The target is a PIN domain-containing protein from the TACK group of archaea: MKRRVYVNKRKFRVLLDTSFILPFLGFKTDEVVMKTLPKLRNYDLYYSDLSLLEALWKIVKVIKREDLGIVVEGLKLIKRDLSLLDIDERAVEVALTLYICGHKDLIDNLLYGIAVSKNTKFLTVDKTLKDFVKEQGYVDVFIHPEELE

The starting binder is an antibody Fv: VH: DVQLQESGPSLVKPSQTLSLTCSVTGDSSTIQPKSWIRKFPGNRLEYMGYVLGGRNTNYNPSLKSRISITRDTSKNQYYLDLNSVTTEDTATYYCANDGFEYWGQGTLVTVSA VL: DIVLTQSPATLSVTPGNSVSLSCRASQSVRKSLHWYQQKSHESPRLLIKYASQSMSGIPSRFRGRGRGTRFRLSINSVETEDFGMYFCQQDYDTPYTFGGGTKLEIK

Co-folded model of the target and the binder:
Amino acid sequence: MKRRVYVNKRKFRVLLDTSFILPFLGFKTDEVVMKTLPKLRNYDLYYSDLSLLEALWKIVKVIKREDLGIVVEGLKLIKRDLSLLDIDERAVEVALTLYICGHKDLIDNLLYGIAVSKNTKFLTVDKTLKDFVKEQGYVDVFIHPEELE
Amino acid sequence: DVQLQESGPSLVKPSQTLSLTCSVTGDSSTIQPKSWIRKFPGNRLEYMGYVLGGRNTNYNPSLKSRISITRDTSKNQYYLDLNSVTTEDTATYYCANDGFEYWGQGTLVTVSA
Amino acid sequence: DIVLTQSPATLSVTPGNSVSLSCRASQSVRKSLHWYQQKSHESPRLLIKYASQSMSGIPSRFRGRGRGTRFRLSINSVETEDFGMYFCQQDYDTPYTFGGGTKLEIK
Repeated sequence: MKRRVYVNKRKFRVLLDTSFILPFLGFKTDEVVMKTLPKLRNYDLYYSDLSLLEALWKIVKVIKREDLGIVVEGLKLIKRDLSLLDIDERAVEVALTLYICGHKDLIDNLLYGIAVSKNTKFLTVDKTLKDFVKEQGYVDVFIHPEELE
Repeated sequence: DVQLQESGPSLVKPSQTLSLTCSVTGDSSTIQPKSWIRKFPGNRLEYMGYVLGGRNTNYNPSLKSRISITRDTSKNQYYLDLNSVTTEDTATYYCANDGFEYWGQGTLVTVSA
Repeated sequence: DIVLTQSPATLSVTPGNSVSLSCRASQSVRKSLHWYQQKSHESPRLLIKYASQSMSGIPSRFRGRGRGTRFRLSINSVETEDFGMYFCQQDYDTPYTFGGGTKLEIK
């Protein structure tokens, strides 16, 4: 049975950055991220194919053949249990504007843009983008793992 | 509806490995922890650990390297292995899901010579 | 480890009266404190999550409050089905811990 249990218990909609995708593909990350994983169940979770691609870029640097099964199963379960958010024109506009203004990480800019366009929070440990967005007067959709309940 | 059911031996000898299975029916999301908790004689509850998707585990340090929690997604089961048991491991063992919202019925495991 | 201290250890009450159970944490757990009921030969039942959020199907006579290090579970007009053990539990930081419990018994 594949339905969202506890829909009435979900606090809000959250887009995951790559650091929160990697553990479900079998690759550990920072302790603050790892401690957050059980709290994710309380939220309505979203992912982007951009984060999957970025995760795969990191994975190929360390992957061994025995890890393939874990990655493939992890991907299957992410697609089953989390909801996909696509890039749209508003996300692109926001992302390119941030790039022009000086924040040169296009993937992070696009993830931020998706969160803005789709009205989600953006879960990340990355303070640099948050500070940059604040300095430019853009909306603060960021949530840090320590803010999750 | 989520249901959990523990299964395994009710009697284990000291120094052996206690092995239990939790069978889950209903929602088995990769983002929800699958946990083991035990209740000692005298009503003390102890969190033992959890497993998540991607084989992410968290174990109570009090159990050191004696504990292993694993899962089989295709069978919708997860497992507890507790090595080198002593009589102090006598307890009722529960599996729990969804942040301890759903519990199995519990299984009493006695460790005795 | 975060130690949860429950008081009193035993609480004798006549049905119809109201009671309040205490849980104190050795350090702040913010709102990450949860209350469980366990009757004889049953599994624990989650009553209140995040200090004050009642679970579906829990009678309104059960109310939780608190934040940080001090938490209370109130039961207004205790009914005979309410007797049993009550535990608080924190999931703010690992290892997750339980309080020692309060036994609610008939006076």

Binder residues carry H: for the heavy chain or L: for the light, numbered sequentially along each chain rather than by an antibody scheme. Target residues have no prefix. All structures and binding effects here are predicted by computation, not measured in the laboratory.

The site is largely helical. CDR-H1 lies against Phe24, Leu45, Leu77 and Asp81, while CDR-H2 meets Pro23, Leu37, Pro38 and Ile70. The light chain makes mostly polar contacts, including salt bridges to Lys35 and Arg41. Each variant is compared with the parent sequence, meaning the best design up to that point.

## Variant 1: L:94

The first variant has methionine in place of L:Thr94, a CDR-L3 residue with no consistent target contact. Predicted binding is essentially unchanged, and the parent sequence stays. Methionine finds no lasting partner either. The pose shifts, but the contacts gained and lost along CDR-H1 appear to balance.

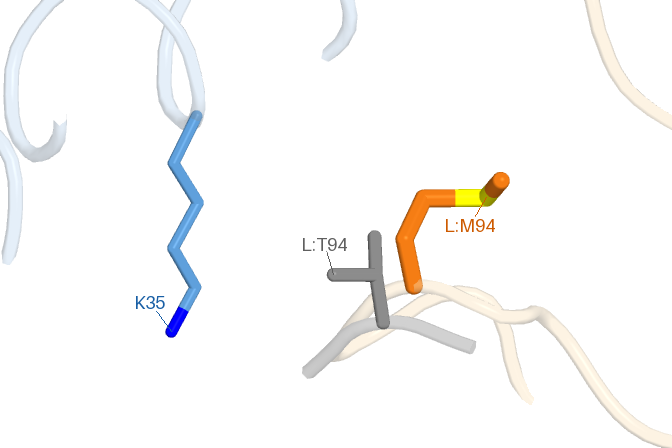
Methionine in place of L:Thr94 near Lys35, with the old side chain gray, the new one orange and target residues blue. In every panel, a dashed line is a polar contact in that particular model; the description keeps to bonds found in a majority of the models.

## Variant 2: H:54

In CDR-H2, valine goes in place of H:Gly54, which only grazes Pro23, Phe24 and Gly26. This is predicted to strengthen binding, and the variant becomes the parent sequence. Valine rests against Ile70 and Glu73, probably burying surface that glycine cannot reach. Its neighbors gain too: H:Leu52 meets Phe24, and H:Arg55 hydrogen-bonds to the Gly26 backbone.

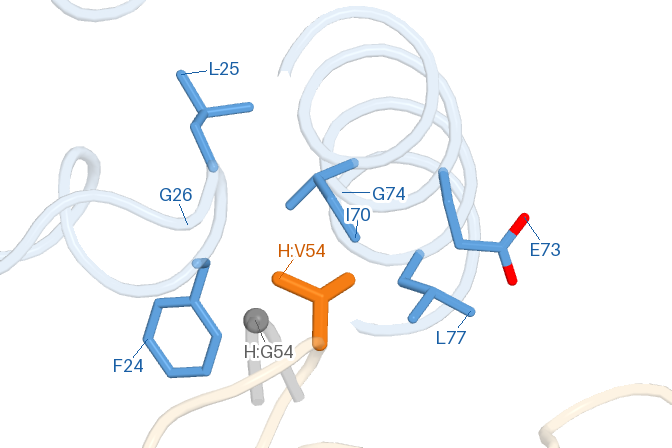
Valine in place of H:Gly54, with Phe24, Gly26, Ile70 and Glu73.

## Variant 3: H:52

Next comes phenylalanine in place of H:Leu52, the CDR-H2 residue lying against Phe24, Leu37 and Pro38. The replacement is predicted to weaken binding and is dropped. The ring keeps Phe24 and Leu37 but leaves Pro38, and H:Asn56 loses Leu37. Although the patch is hydrophobic, a broad, rigid ring may fit it less well than a branched aliphatic chain.

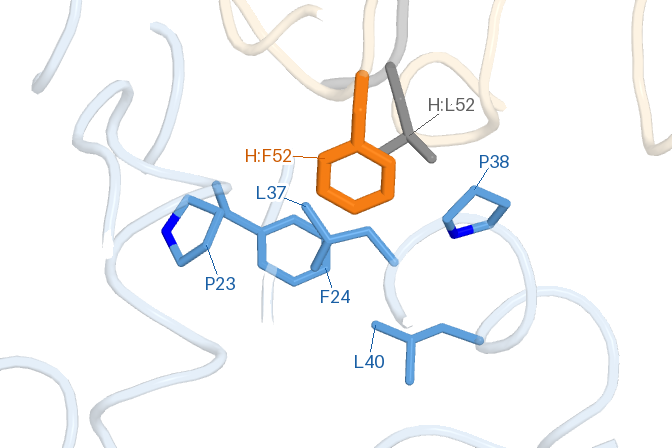
Phenylalanine in place of H:Leu52, with Phe24, Leu37 and Pro38.

## Variant 4: H:52 and L:49

Here isoleucine stands in place of H:Leu52, on that same patch, and threonine in place of framework L:Lys49, which just brushes Val7. The pair makes no appreciable difference to predicted binding, so neither is kept. Isoleucine holds Leu37 and Pro38 without Phe24, and threonine skims Tyr6. Position H:52 seems to tolerate another aliphatic residue of the same size.

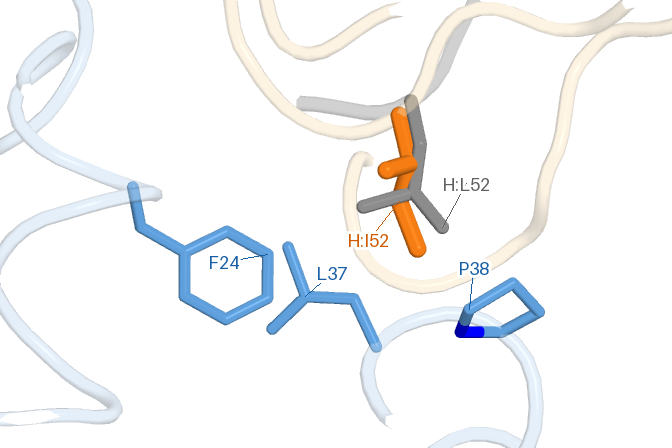
Isoleucine in place of H:Leu52, with Phe24, Leu37 and Pro38.

## Variant 5: H:28

This variant puts isoleucine in place of H:Ser28, whose backbone hydrogen-bonds to Arg80 from CDR-H1. Binding is predicted to stay about the same, and serine remains. Isoleucine makes only glancing contact with Arg80 and the hydrogen bond disappears, suggesting that this bond contributes little.

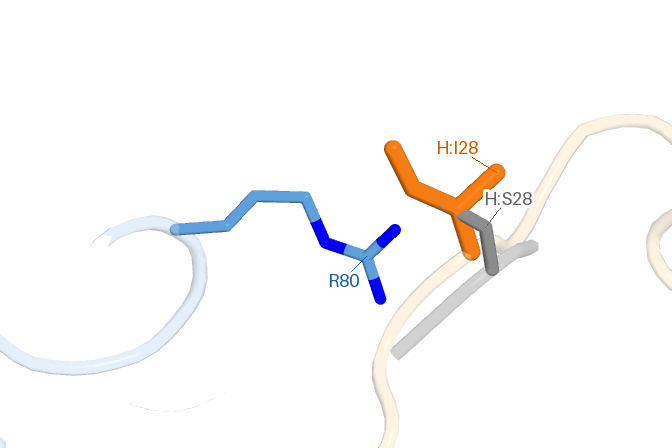
Isoleucine in place of H:Ser28, beside Arg80.

## Variant 6: H:31

Further along CDR-H1, arginine goes in place of H:Ile31, which in the current parent sequence sits among Arg41, Leu45, Asp81 and Leu82. The change is predicted to weaken binding and is discarded. Arginine hydrogen-bonds to the Tyr43 backbone but loses Arg41, while H:Leu52 comes off Phe24. A positive charge between leucines and close to another arginine probably costs more than the new bond returns.

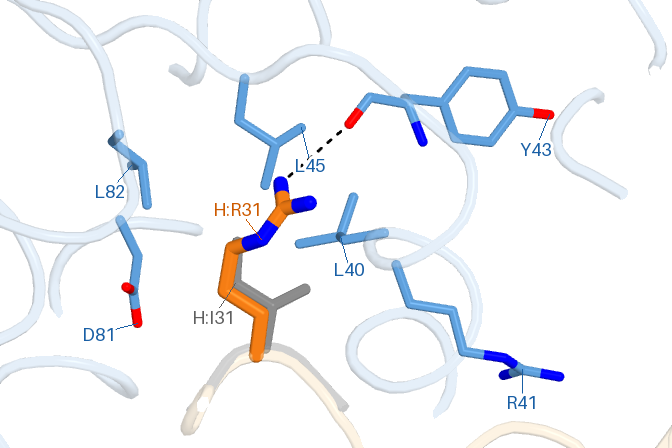
Arginine in place of H:Ile31, with Arg41, Tyr43, Leu45, Asp81 and Leu82.

## Variant 7: H:53 and L:49

Proline in place of H:Gly53, a CDR-H2 residue lightly touching Phe24, comes with phenylalanine in place of L:Lys49, at the fringe near Val7. Together they are predicted to weaken binding, and the parent sequence stands. Proline meets Phe24 and Leu77, and phenylalanine meets Tyr6. However, the pose moves, taking H:Leu52 off Phe24 and Pro38, and H:Asn56 off Pro23. Proline may constrain the loop unfavorably, though the two effects cannot be separated.

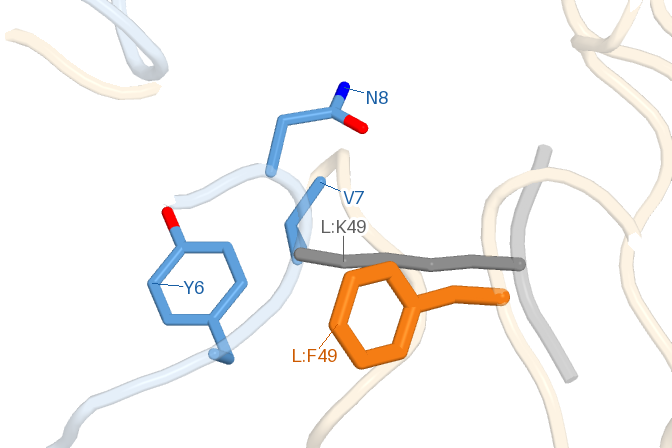
Phenylalanine in place of L:Lys49, with Tyr6, Val7 and Asn8.

## Variant 8: H:50

Glutamine is tried in place of H:Tyr50, which lies against Pro38 at the start of CDR-H2. Predicted binding weakens, so tyrosine stays. Glutamine scarcely reaches Pro38, the pose shifts, and H:Leu52 and H:Asn56 both lose contacts. Aromatic rings pair well with proline, and this one probably helps position the whole loop.

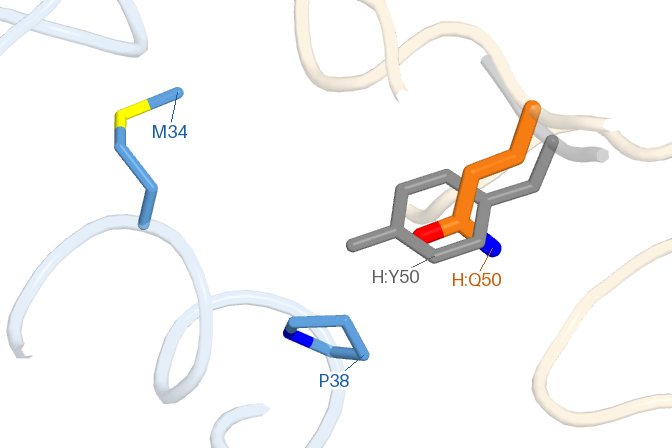
Glutamine in place of H:Tyr50, with Met34 and Pro38.

## Variant 9: H:31 and H:56

Threonine goes in place of H:Ile31, with its contacts to Arg41, Leu45, Asp81 and Leu82. Alanine goes in place of H:Asn56, which hydrogen-bonds to the Pro23 backbone and touches Pro23, Met34 and Leu37. The combination is predicted to strengthen binding, and both are carried forward. Threonine contacts Phe24, Arg41 and Leu45, H:Thr30 gains Phe24, and alanine only skims the asparagine's former partners. The contacts do not readily explain the gain. Removing an amide from nonpolar surroundings may help, but neither replacement is tested alone.

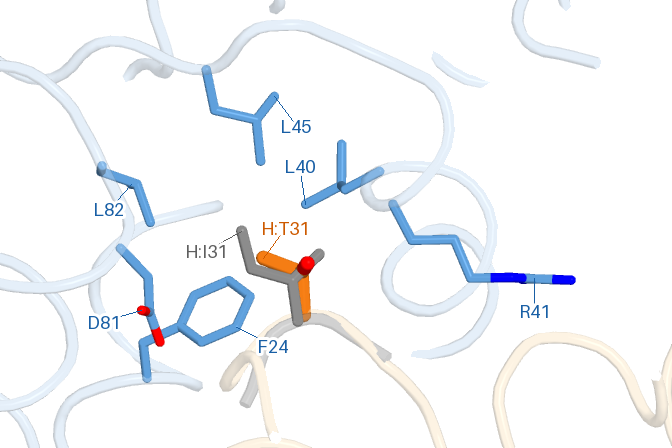
Threonine in place of H:Ile31, with Phe24, Arg41, Leu45, Asp81 and Leu82.

## Variant 10: H:52

In this new background, phenylalanine again goes in place of H:Leu52, which still touches Phe24, Leu37 and Pro38. It is predicted to weaken binding here too, and leucine is retained. The ring misses Pro38 as before, and although H:Pro33 picks that residue up, H:Thr30 and H:Thr31 lose contacts. The repetition supports a poor fit for the ring itself.

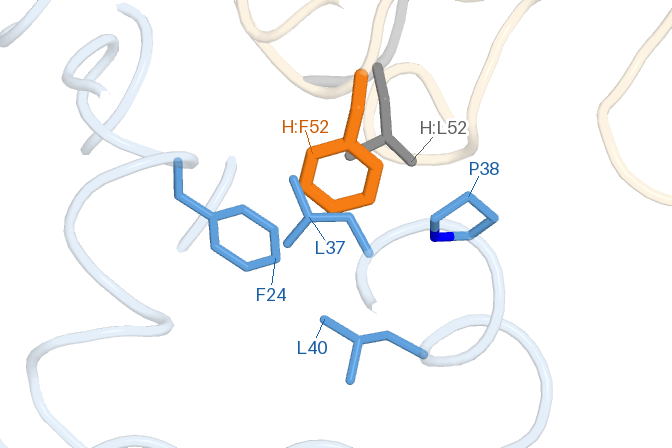
Phenylalanine in place of H:Leu52, with Phe24, Leu37, Pro38 and Leu40.

## Variant 11: H:54

Serine now stands in place of H:Val54, the residue against Ile70 and Glu73. This is predicted to weaken binding greatly and is not kept. Serine contacts Phe24 instead, the pose shifts, H:Leu52 loses Phe24, and H:Arg55 lets go of Gly26. Much of what arrived with valine is undone, which suggests that its nonpolar bulk seats CDR-H2 in a way neither glycine nor serine can.

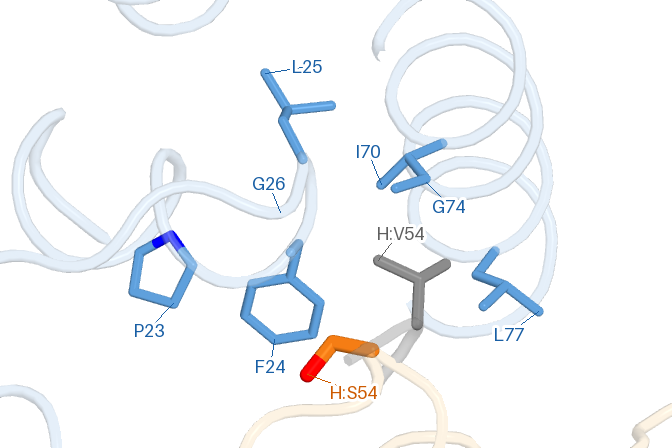
Serine in place of H:Val54, with Phe24, Gly26, Ile70 and Leu77.

## Variant 12: H:30, H:31 and L:96

Tryptophan goes in place of both H:Thr30, which touches Phe24, Leu77 and Asp81, and H:Thr31, which touches Phe24, Arg41 and Leu45. In CDR-L3, valine goes in place of L:Tyr96, a marginal neighbor of Pro38. Predicted binding falls sharply, and all three are dropped. The tryptophans actually extend the contacts, H:Trp30 to Ile78 and H:Trp31 to Asp81, while valine has no stable partner and L:Arg30 loses its bond to Glu146. Adjacent indoles may crowd the site, but the contacts alone do not account for so large a loss.

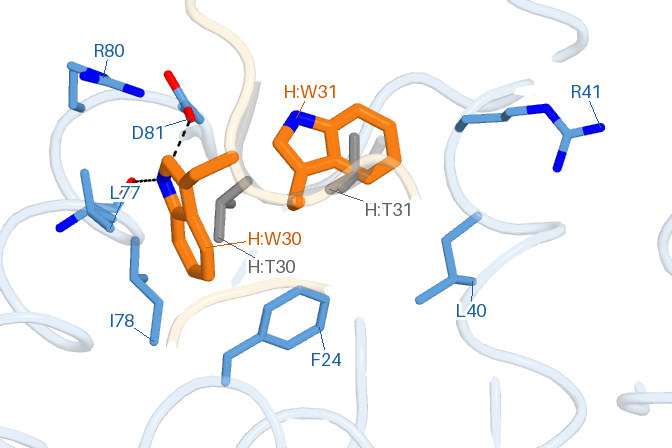
Tryptophan in place of H:Thr30 and H:Thr31, with Phe24, Arg41, Leu77, Ile78 and Asp81.

## Variant 13: H:55, H:98 and L:30

Valine goes in place of H:Arg55, which forms a salt bridge with Asp67, hydrogen-bonds to the Gly26 backbone and touches Ile70. With it come glycine in place of H:Asp98, the CDR-H3 salt-bridge partner of Arg41, and serine in place of L:Arg30, which bonds to the Glu146 backbone from CDR-L1. The set is predicted to weaken binding severely, and the parent sequence is unchanged. Valine still touches Gly26 and Ile70, but all those polar links vanish. Their combined loss is the likely cause, with each one's share unknown.

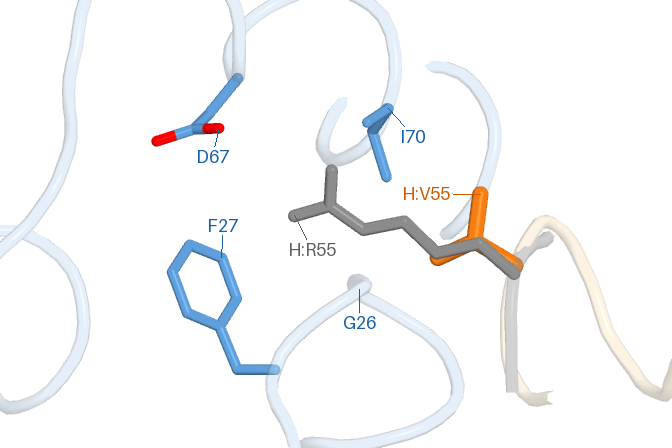
Valine in place of H:Arg55, with Gly26, Phe27, Asp67 and Ile70.

## Variant 14: H:31, H:52 and H:102

This variant has leucine in place of H:Thr31, against Phe24, Arg41 and Leu45, and isoleucine in place of H:Leu52, against Phe24, Leu37 and Pro38. It also has threonine in place of H:Tyr102, a CDR-H3 residue that grazes Arg4. These are predicted to strengthen binding, giving a new parent sequence. H:Leu31 keeps the threonine's partners and adds Leu82, H:Ile52 retains only Leu37, H:Pro33 meets Pro38, and H:Thr102 has no regular contact. Better hydrophobic filling at H:31 is plausible but not isolated. Since isoleucine also leaves Pro38, that loss alone probably does not explain the phenylalanine results.

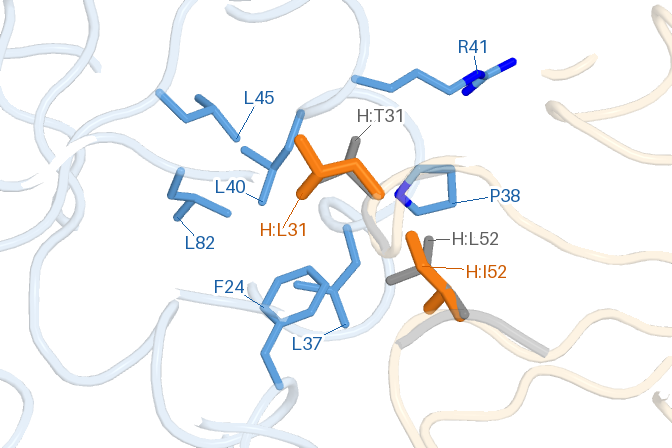
Leucine in place of H:Thr31 and isoleucine in place of H:Leu52, with Phe24, Leu37, Arg41, Leu45 and Leu82.

## Variant 15: H:31 and H:55

Tryptophan in place of H:Leu31, among Phe24, Arg41, Leu45 and Leu82, is paired with lysine in place of H:Arg55, the partner of Asp67 and the Gly26 backbone. The prediction is for much weaker binding, so neither stays. Tryptophan touches the same residues as leucine. Lysine, despite its charge, makes neither the salt bridge nor the hydrogen bond. Arginine's longer reach and forked tip may be needed, though the bulky indole could share the blame.

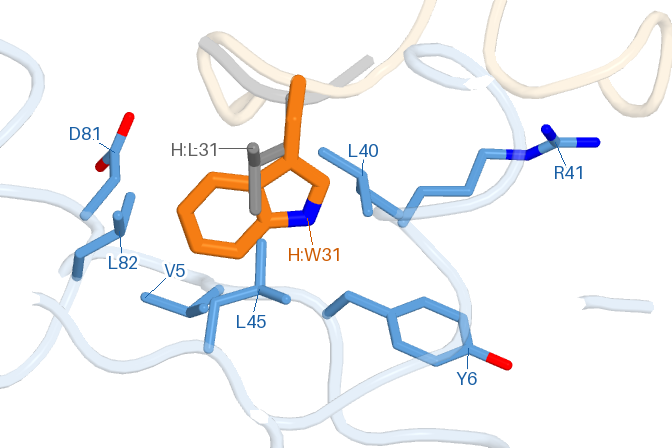
Tryptophan in place of H:Leu31, with Arg41, Leu45, Asp81 and Leu82.

## Variant 16: H:52, H:55 and H:56

Within CDR-H2, arginine goes in place of H:Ile52, which contacts Leu37, and histidine in place of H:Arg55, which links Gly26 and Asp67. Tyrosine goes in place of H:Ala56, which brushes Pro23, Met34 and Leu37. The combination is predicted to weaken binding drastically and is discarded. No reliable binding orientation emerges, so new contacts cannot be assigned. Charge and bulk over a hydrophobic patch, along with the loss of H:Arg55, are only possible explanations.

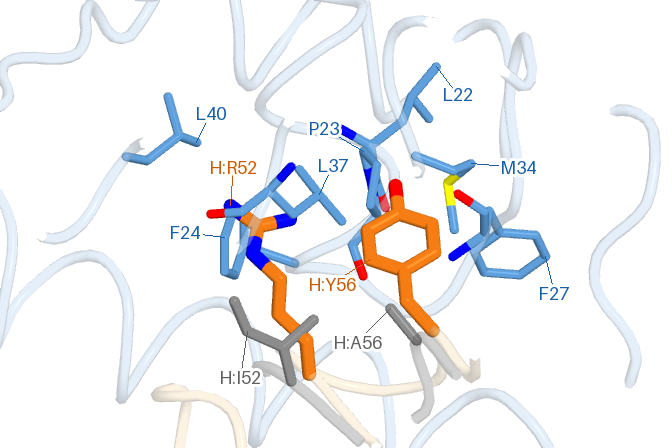
Arginine in place of H:Ile52 and tyrosine in place of H:Ala56, laid onto the earlier design's pose, with Pro23, Phe24, Met34 and Leu37.

## Variant 17: H:55

Tyrosine is the sole replacement, in place of H:Arg55 with its contacts to Gly26, Asp67 and Ile70. It is predicted to weaken binding greatly, and arginine stays. Tyrosine keeps only Ile70, which neighboring H:Val54 now loses. This isolates the position, and suggests that nonpolar contact cannot substitute for arginine's salt bridge and hydrogen bond.

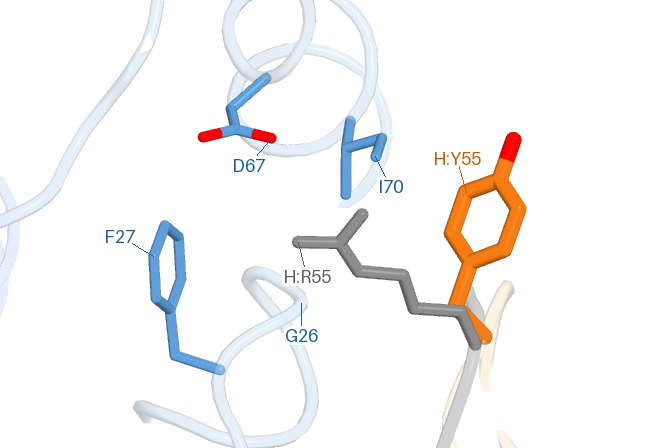
Tyrosine in place of H:Arg55, with Gly26, Phe27, Asp67 and Ile70.

## The resulting design

The best design overall is variant 14: VH: DVQLQESGPSLVKPSQTLSLTCSVTGDSSTLQPKSWIRKFPGNRLEYMGYVIGVRATNYNPSLKSRISITRDTSKNQYYLDLNSVTTEDTATYYCANDGFETWGQGTLVTVSA VL: DIVLTQSPATLSVTPGNSVSLSCRASQSVRKSLHWYQQKSHESPRLLIKYASQSMSGIPSRFRGRGRGTRFRLSINSVETEDFGMYFCQQDYDTPYTFGGGTKLEIK

It differs from the start by H:Leu31, H:Ile52, H:Val54, H:Ala56 and H:Thr102, and is predicted to bind far more strongly, with a confidently modelled interface.

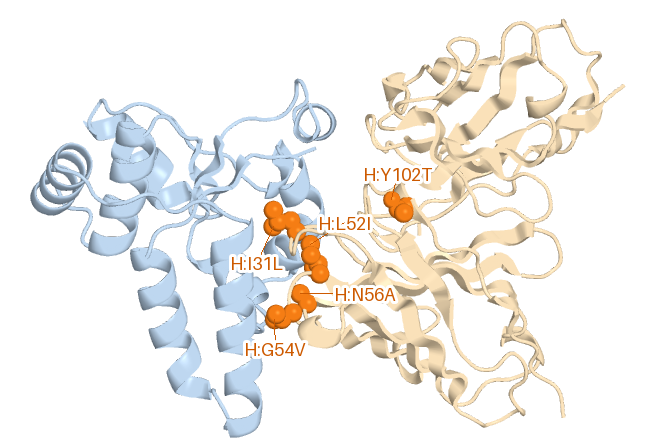
The whole final complex, with the target pale blue, the binder pale orange and side chains that differ from the start as orange spheres.

## What the target favors

The predictions point most clearly to CDR-H2. They favor a compact, nonpolar valine at H:54 against Ile70 and Glu73, arginine at H:55 spanning Asp67 and the Gly26 backbone, and the aromatic H:Tyr50 on Pro38. At H:52, leucine or isoleucine suits Leu37, and alanine suffices at H:56.

In CDR-H1, they favor a modest, uncharged side chain at H:31 facing Phe24, Arg41, Leu45 and Leu82, with leucine the choice in the best design. The salt bridges from H:Asp98 to Arg41 and L:Asp93 to Lys35, and the bond from L:Arg30 to Glu146, seem worth preserving, though none is tested alone. H:28 and L:94 appear tolerant.

The predictions argue against phenylalanine at H:52, arginine at H:31, glutamine at H:50, glycine or serine at H:54, and giving up H:Arg55. Tryptophan in CDR-H1 and proline at H:53 are suspect, but only from combined replacements. Across this site, side chains of fitting size and well-placed charges are favored over added bulk, even when that bulk touches more of the target.